The target was the flagellar secretion chaperone FliS from Gammaproteobacteria.

Target sequence: MSPSSAALKQYAAVQVQSSVSEASPHRLTAMLFDGAIERINQAKGHMQRGELARQGELISAAMAIVAELAGSLNRDVAPQFVDHLDGLYDYIQRRLLEANRRQDLALLDEAGRLLGTVAEAWHAIGPDRPSAARAGA

Starting nanobody, numbered sequentially along the chain: QLQLVESGGGLVQAGGSMRLSCAASGFTFPPEMGWHRQAPGKQRELVAKILLTVIEYDDSVKGRFTISRDNTKNTVYLQMNSLKVEDTAVYYCAAKVYGSGEAYEYWGQGTQVTVSS

Predicted starting complex, target first:
């Protein structure tokens, strides 16, 4: 039995493709936005149907993704811009929490729209200043 | 403290153009900036705003007004074309900053725009 050489080549090919796919912090951030927005949209459906447990699970998951977005900000490059974005993420999380508590579709819509606007702005604004200056200086 | 200073208002004939400017000081890149207007006897209404780079217009001004932002000067502009008498109002610059789980609004003093027929 000598399948290990073929399996290693197969794993190496997958690993190369995966590392290229995950090399972009901008793309990873975009995937997090998509994940949070999808959960908000699903939660809206459950809220309209009065399905409180599923609504709460999805809103909590969306809030966790927004917290991860906030935690991934590189303050070294643009600290004032990062502060503004942190504040906006915190506001969105507050809207999500209140929407869940009050069963308020309008607050959930606001949170989803703001998060979608941030996602769109992220694509239009260049990434955080890279830290290559620290390594090259 | 965030301060907003408008300029560029005045008298213009219908069909004309005018450009308003609003300089922000005390913050670098407030995440949301825009323009509202208040005609005599009416409530203040949104004209246009930028949240980061995403733009929203009131339907009554779409295609005629253009909002833009110069981050190097921390300034937002409103280019108003094809002006109508109905556009006569005091135009206010506004900014919104987010912090501590809250949204904070700041307003300029306003600049008069008068469109004569």
């Amino acid at each position: 039995m000598s399948p290990s050489s073929a399996a290693l080549k197969q794993y190496a090919a997958v690993q190369v493709q995966s590392s290229v796919s995950e090399a972009s912090p901008h793309r990873l951030t975009a995937m997090l936005f998509d994940g949070a927005i999808e959960r908000i949209n699903q939660a809206k459906g459950h809220m309209q149907r009065g399905e409180l447990a599923r609504q709460g699970e999805l809103i909590s998951a969306a809030m966790a993704i927004v917290a991860e977005l906030a935690g991934s900000l590189n303050r070294d490059v643009a600290p004032q811009f990062v502060d503004h974005l942190d504040g906006l993420y915190d506001y969105i999380q507050r809207r999500l929490l209140e929407a869940n508590r009050r069963q308020d579709l309008a607050l959930l819509d606001e949170a989803g729209r703001l998060l979608g606007t941030v996602a769109e702005a992220w694509h239009a604004i260049g990434p955080d200043r890279p830290s290559a200056a620290r390594a090259g200086a | 403290q965030l301060q907003l200073v408008e300029s560029g208002g005045g008298l213009v004939q219908a069909g004309g153009s005018m450009r308003l400017s609003c300089a922000a000081s005390g913050f670098t890149f407030p995440p949301e900036m825009g323009w509202h207007r208040q005609a005599p006897g009416k409530q203040r209404e949104l004209v246009a705003k930028i949240l980061l780079t995403v733009i929203e217009y009131d339907d009554s001004v779409k295609g005629r007004f253009t909002i833009s932002r110069d981050n190097t000067k921390n300034t937002v502009y409103l280019q108003m074309n094809s002006l109508k008498v109905e556009d006569t109002a005091v135009y206010y610059c506004a900014a919104k900053v987010y912090g501590s789980g809250e949204a904070y609004e700041y307003w300029g003093q306003g600049t008069q725009v008068t469109v004569s027929s």

Every structure and every effect on binding described here came from a computer prediction of the complex, and none was measured.

## Candidate 1: P31L

The first swap, P31L, replaced a CDR1 proline that rested against the target's H84. It was predicted to strengthen binding, and the candidate became the parent sequence. Leucine kept the H84 contact and also reached target residues F81, L85 and L88. Its longer, branched side chain probably filled a hydrophobic patch that the compact proline ring had left uncovered.

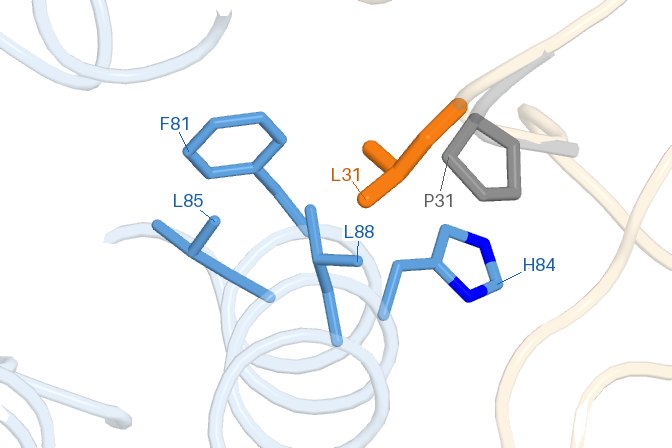
P31L beside target F81, H84, L85 and L88 (blue), with the old side chain (gray) overlaid on the pose of the new one (orange). In every panel, a dashed line is a polar contact in that particular model; the text counts only contacts that most of the models share.

## Candidate 2: L51V/V54L/Y98L

In CDR2, L51 lay against target T117, and V54 against T117, E120 and A121. In CDR3, Y98 covered target G87, L88, Y91 and L114. Swapping all three was predicted to weaken binding greatly, and the nanobody could no longer be placed reliably. The replacements were all hydrophobic, so side-chain shape and size probably mattered, although no single swap could be blamed.

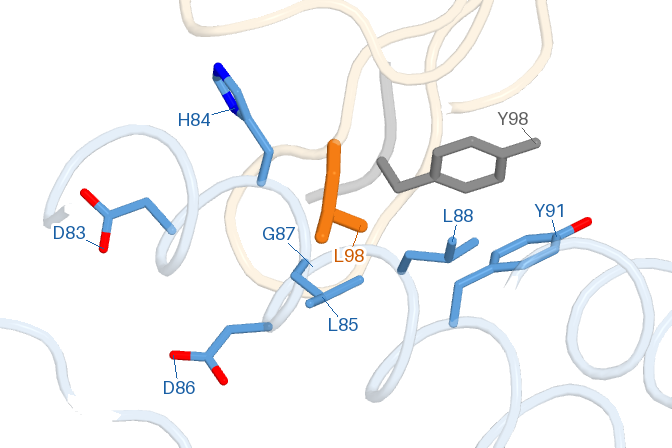
Y98L overlaid on the parent's pose, near target H84, G87, L88 and Y91.

## Candidate 3: Y98N

Y98N changed only the CDR3 tyrosine that met target G87, L88, Y91 and L114. This swap was predicted to weaken binding sharply. No dependable model of the complex emerged, but the old contacts suggested a reason. A glycine such as G87 leaves room on a helix for a broad ring, and a small, polar asparagine probably could not cover that surface.

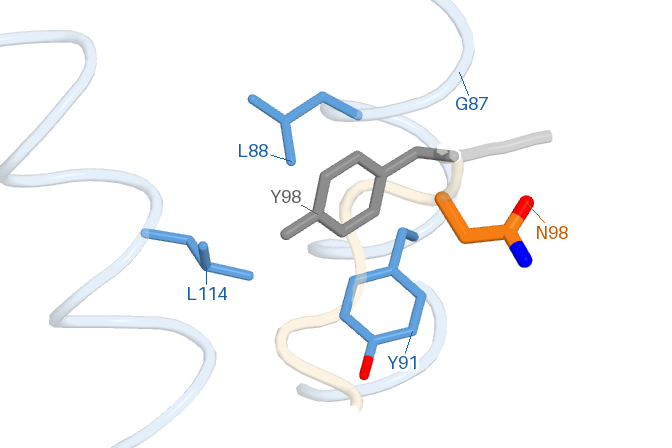
Y98N overlaid on the parent's pose, with target G87, L88, Y91 and L114.

## Candidate 4: T28I/L51H/G99K

This candidate altered every CDR. T28 had hydrogen-bonded to target Q80, L51 had leaned on target T117, and G99 had grazed target G87. The combination was predicted to weaken binding severely, leaving the nanobody's position uncertain. Isoleucine removed a hydrogen-bonding hydroxyl, histidine made a packing residue more polar, and lysine added bulk and charge. Any of these could have contributed.

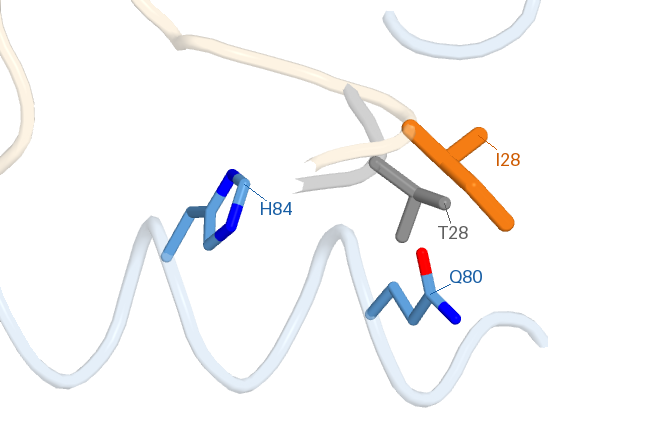
T28I beside target Q80 and H84.

## Candidate 5: F29W/L51H/G101E

F29 in CDR1 contacted target F81 and made a backbone hydrogen bond with H84. L51 met target T117, while G101 in CDR3 made a backbone hydrogen bond with target D90. Together, the swaps were predicted to weaken binding by a wide margin, and no trustworthy contacts could be read. A bulkier ring, a more polar position 51 or a carboxylate near the acidic D90 might each have been unfavorable.

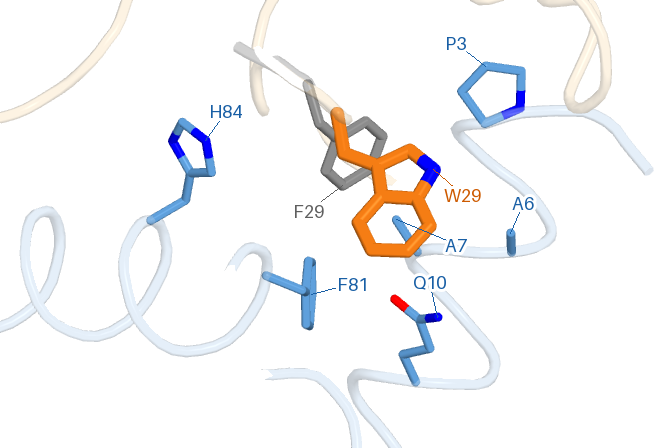
F29W among target P3, A6, A7, Q10, F81 and H84.

## Candidate 6: L52I/Y98I/E102L

L52 in CDR2 nestled among target F81, V118 and A121. In CDR3, Y98 occupied the patch around target L88 and Y91, and E102 only brushed Y91. These swaps were predicted to weaken binding greatly, with no well-defined complex. Loss of the tyrosine ring was a plausible cause, given candidate 3, but the effects of the other two swaps could not be separated from it.

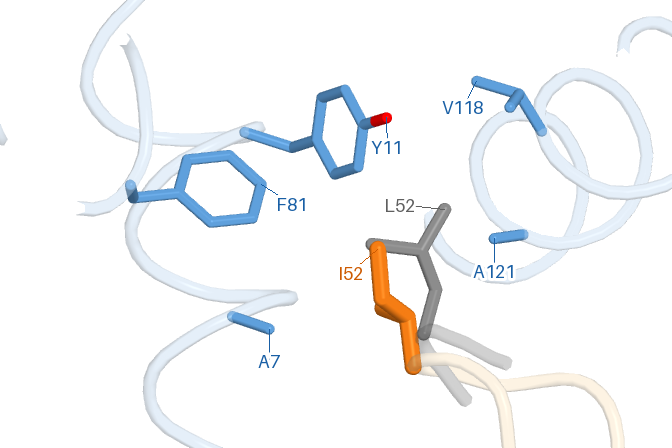
L52I overlaid on the parent's pose, near target A7, Y11, F81, V118 and A121.

## Candidate 7: F27L/V54H

F27 in CDR1 sat against target H84, and V54 in CDR2 against target T117, E120 and A121. Replacing the pair was predicted to weaken binding markedly. The nanobody had no convincing placement afterward. Histidine may have been too large or polar for the spot that valine occupied, though the change at position 27 could also have played a part.

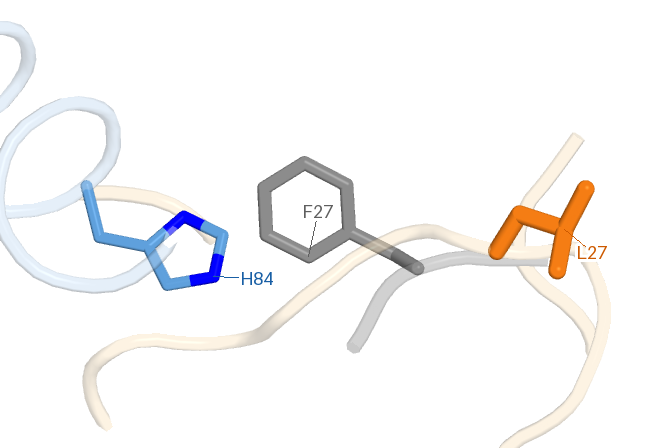
F27L overlaid on the parent's pose, beside target H84.

## Candidate 8: L31P/E102D

L31P restored the original proline in place of the leucine touching target F81, H84, L85 and L88. E102D shortened a CDR3 side chain that lightly touched target Y91. The pair was predicted to weaken binding sharply and gave no reliable bound structure. The reversion presumably surrendered the packing gained in candidate 1. Since the starting nanobody had docked with proline there, E102D may have added to the loss.

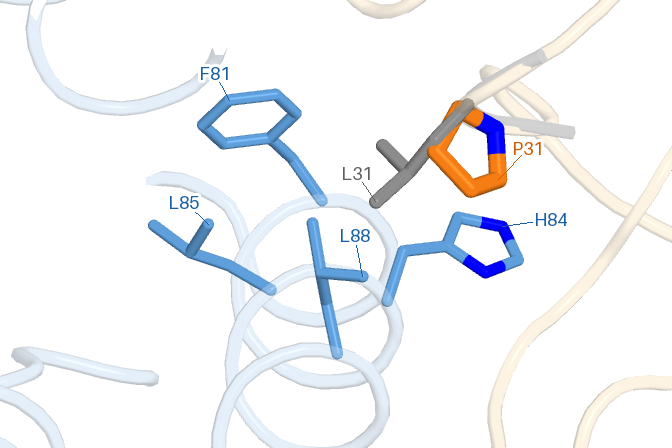
L31P with target F81, H84, L85 and L88.

## Candidate 9: F29R

F29R put a charged side chain in place of the CDR1 ring that touched target F81. It was predicted to weaken binding. Arginine retained the backbone hydrogen bond to target H84 and lay against that residue, but the F81 contact disappeared, as did the bond from the binder's T28 to target Q80. The swap thus seemed to cost both aromatic packing and a neighbor's interaction.

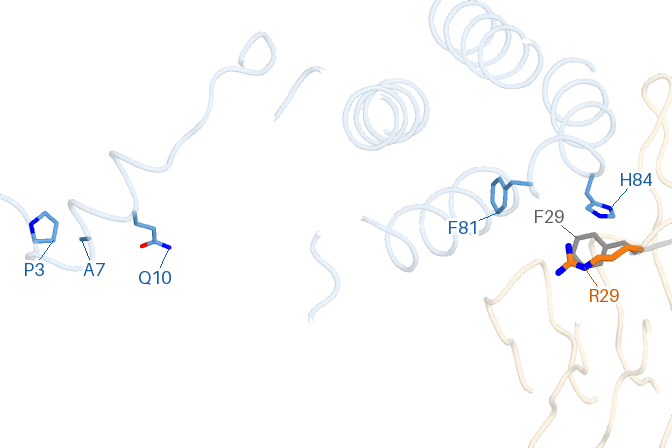
F29R among target P3, A7, Q10, F81 and H84.

## Candidate 10: P30N

P30, in CDR1, had no consistent contact with the target. Exchanging it for asparagine was predicted to weaken binding. The new residue only skimmed target H84, so the contacts offered little explanation. Proline restricts the backbone, and it may have helped hold the loop in a suitable shape.

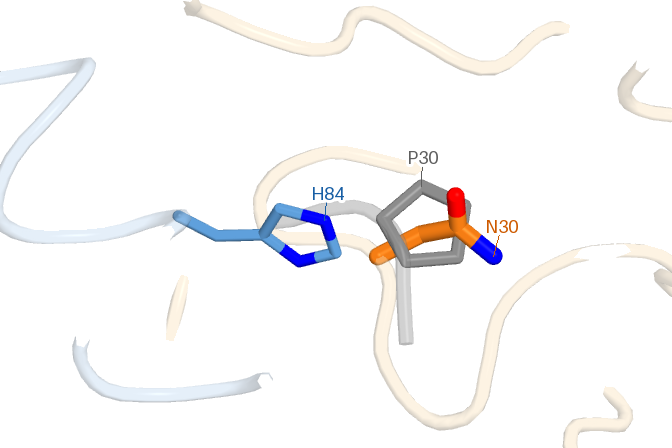
P30N beside target H84.

## Candidate 11: S100W/G101H

In CDR3, S100 made glancing contact with target D90 and R94, and G101 formed its backbone hydrogen bond with D90. Introducing tryptophan and histidine was predicted to weaken binding severely. The bound arrangement became too uncertain to interpret. Two large rings may have crowded this part of the loop, or its backbone may have needed the flexibility of glycine.

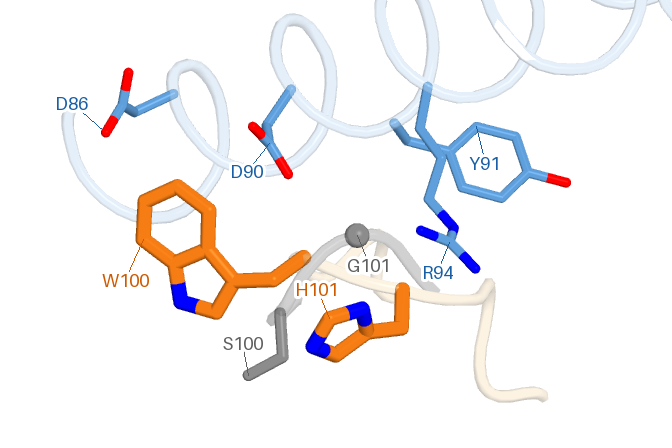
S100W/G101H near target D86, D90, Y91 and R94.

## Candidate 12: T28N/V97I

T28 in CDR1 touched and hydrogen-bonded to target Q80, whereas V97 in CDR3 had no regular partner on the target. The double swap was predicted to strengthen binding and was adopted into the parent sequence. N28 preserved the Q80 interactions and added a backbone hydrogen bond to target H84, while I97 still made no persistent contact. Either the added bond or an indirect effect of the larger isoleucine could have helped.

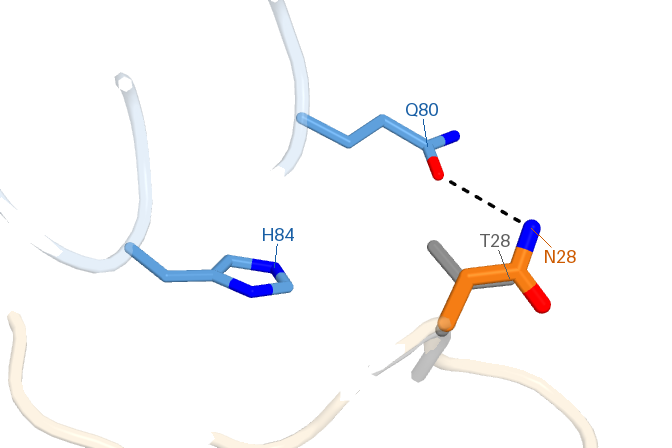
T28N beside target Q80 and H84.

## Candidate 13: N28T/Y98N

N28, bonded to target Q80 and H84, went back to threonine, while Y98, lying on target G87, L88 and Y91, became asparagine. Relative to the new parent sequence, this was predicted to weaken binding greatly, and no credible complex was found. Y98N alone had done the same in candidate 3, which made the missing ring the likelier cause.

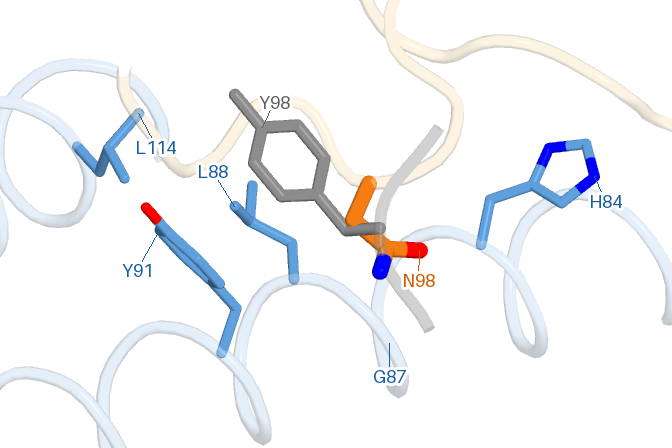
Y98N overlaid on the parent's pose, with target H84, G87, L88, Y91 and L114.

## Candidate 14: I97R

I97R changed a CDR3 residue that lacked any stable target contact. The swap was predicted to weaken binding drastically, and the nanobody's placement was unresolved. No lost contact at this position explained the result. Valine and isoleucine had both been accommodated, so a long, charged side chain may have disturbed the loop that presented the neighboring Y98.

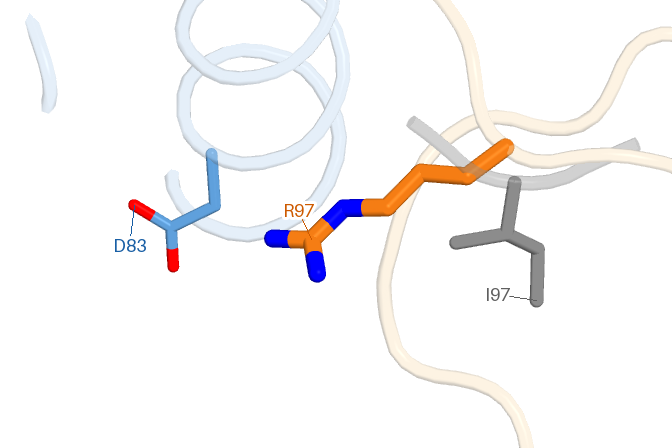
I97R overlaid on the parent's pose, near target D83.

## Candidate 15: I55T/G99R

I55 in CDR2 made no sustained contact with the target, and G99 in CDR3 just grazed target G87. Swapping both was predicted to strengthen binding, so this candidate became the parent sequence. Neither new residue engaged the target consistently, and the binder's N28 lost its hydrogen bond to target Q80. The contacts did not account for the gain.

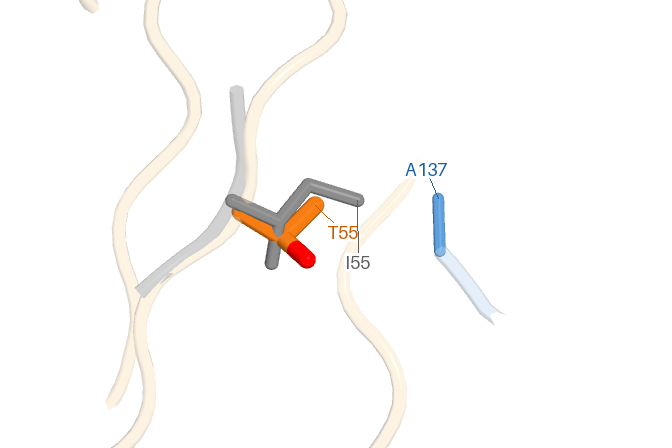
I55T with target A137, the previous binder overlaid on the new pose.

## Candidate 16: E32H/G101D

E32 in CDR1 had no settled target partner, while the backbone of G101 bonded to target D90. These swaps were predicted to weaken binding greatly. H32 remained without a partner, and D101 lay against target R94 with no bond to D90. The binder's Y98 also lost contact with target G87, although N28 regained its bond to target Q80. An aspartate near the acidic D90 may have shifted CDR3, but a contribution from E32H could not be excluded.

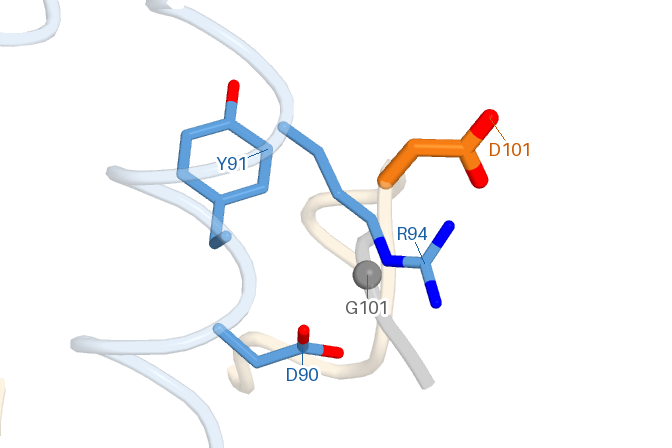
G101D beside target D90, Y91 and R94.

## Candidate 17: F27N/N28T/E32D

All three swaps fell in CDR1, where F27 rested on target H84, N28 made a backbone hydrogen bond to it, and E32 had no lasting contact. The set was predicted to strengthen binding and was carried into the parent sequence.

N27 now made a backbone hydrogen bond with target Q80, and T28 hydrogen-bonded to H84, while D32 gained no regular contact. The binder's I97 came to rest on H84, and L31 lost touch with target L88. The benefit probably arose from this rearrangement around Q80 and H84, and could not be assigned to one swap.

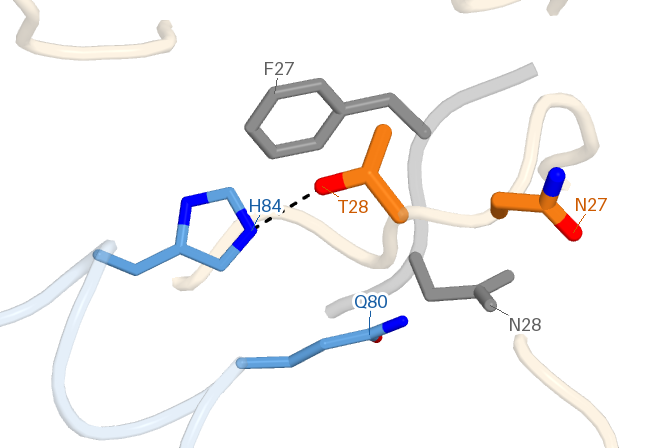
F27N/N28T beside target Q80 and H84.

## Candidate 18: F29M/P30Q/T53D

By this point, F29 and P30 in CDR1 only brushed target H84, and T53 in CDR2 lay against target S4 and L8. Changing the three was predicted to weaken binding. M29 had no consistent contact, Q30 reached target F81, and D53 kept S4 but lost L8. The binder's T28 also lost its bond to H84, and L31 parted from target F81 and L85. The new glutamine contact apparently did not make up for these losses.

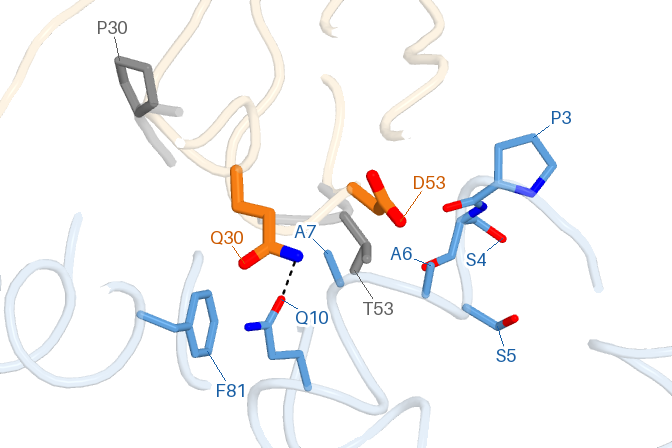
P30Q/T53D near target P3, S4, A7, Q10 and F81.

## The resulting nanobody

Candidate 17 was the best design overall. It carried F27N/P31L/E32D/I55T/V97I/G99R, with position 28 back at its original threonine. Together, these swaps were predicted to strengthen binding greatly over the starting nanobody, and the interface was modelled with confidence.

Final sequence: QLQLVESGGGLVQAGGSMRLSCAASGNTFPLDMGWHRQAPGKQRELVAKILLTVTEYDDSVKGRFTISRDNTKNTVYLQMNSLKVEDTAVYYCAAKIYRSGEAYEYWGQGTQVTVSS

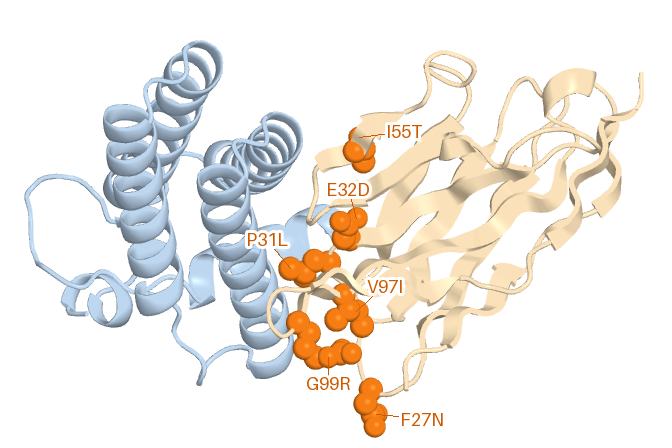
The final complex, with the target in pale blue, the binder in pale orange and side chains that differ from the start as orange spheres.

The predictions favored a binder that laid well-fitted hydrophobic side chains against the FliS helices. The clearest evidence came from single swaps, which supported leucine at binder position 31, against target F81, H84 and L85, and tyrosine at 98, across target G87, L88 and Y91. The binder's L51, L52 and V54 extended this packing toward target T117, V118 and A121, although they were never varied alone. Binder T53 met target S4 and L8, A103 met target Y91, and position 97, beside target H84, suited a branched hydrophobic residue.

Hydrogen bonds complemented this packing. The favored design had small polar residues at binder positions 27 and 28, bonded to target Q80 and H84, and glycine at 101, bonded through the backbone to target D90.

The predictions argued against removing the Y98 ring, placing arginine at binder position 29 or 97, and replacing P30. Every candidate that replaced G101 also fared much worse, though always alongside other swaps. Residues with little direct contact were therefore not automatically free to change, probably because some of them positioned the side chains that met the target.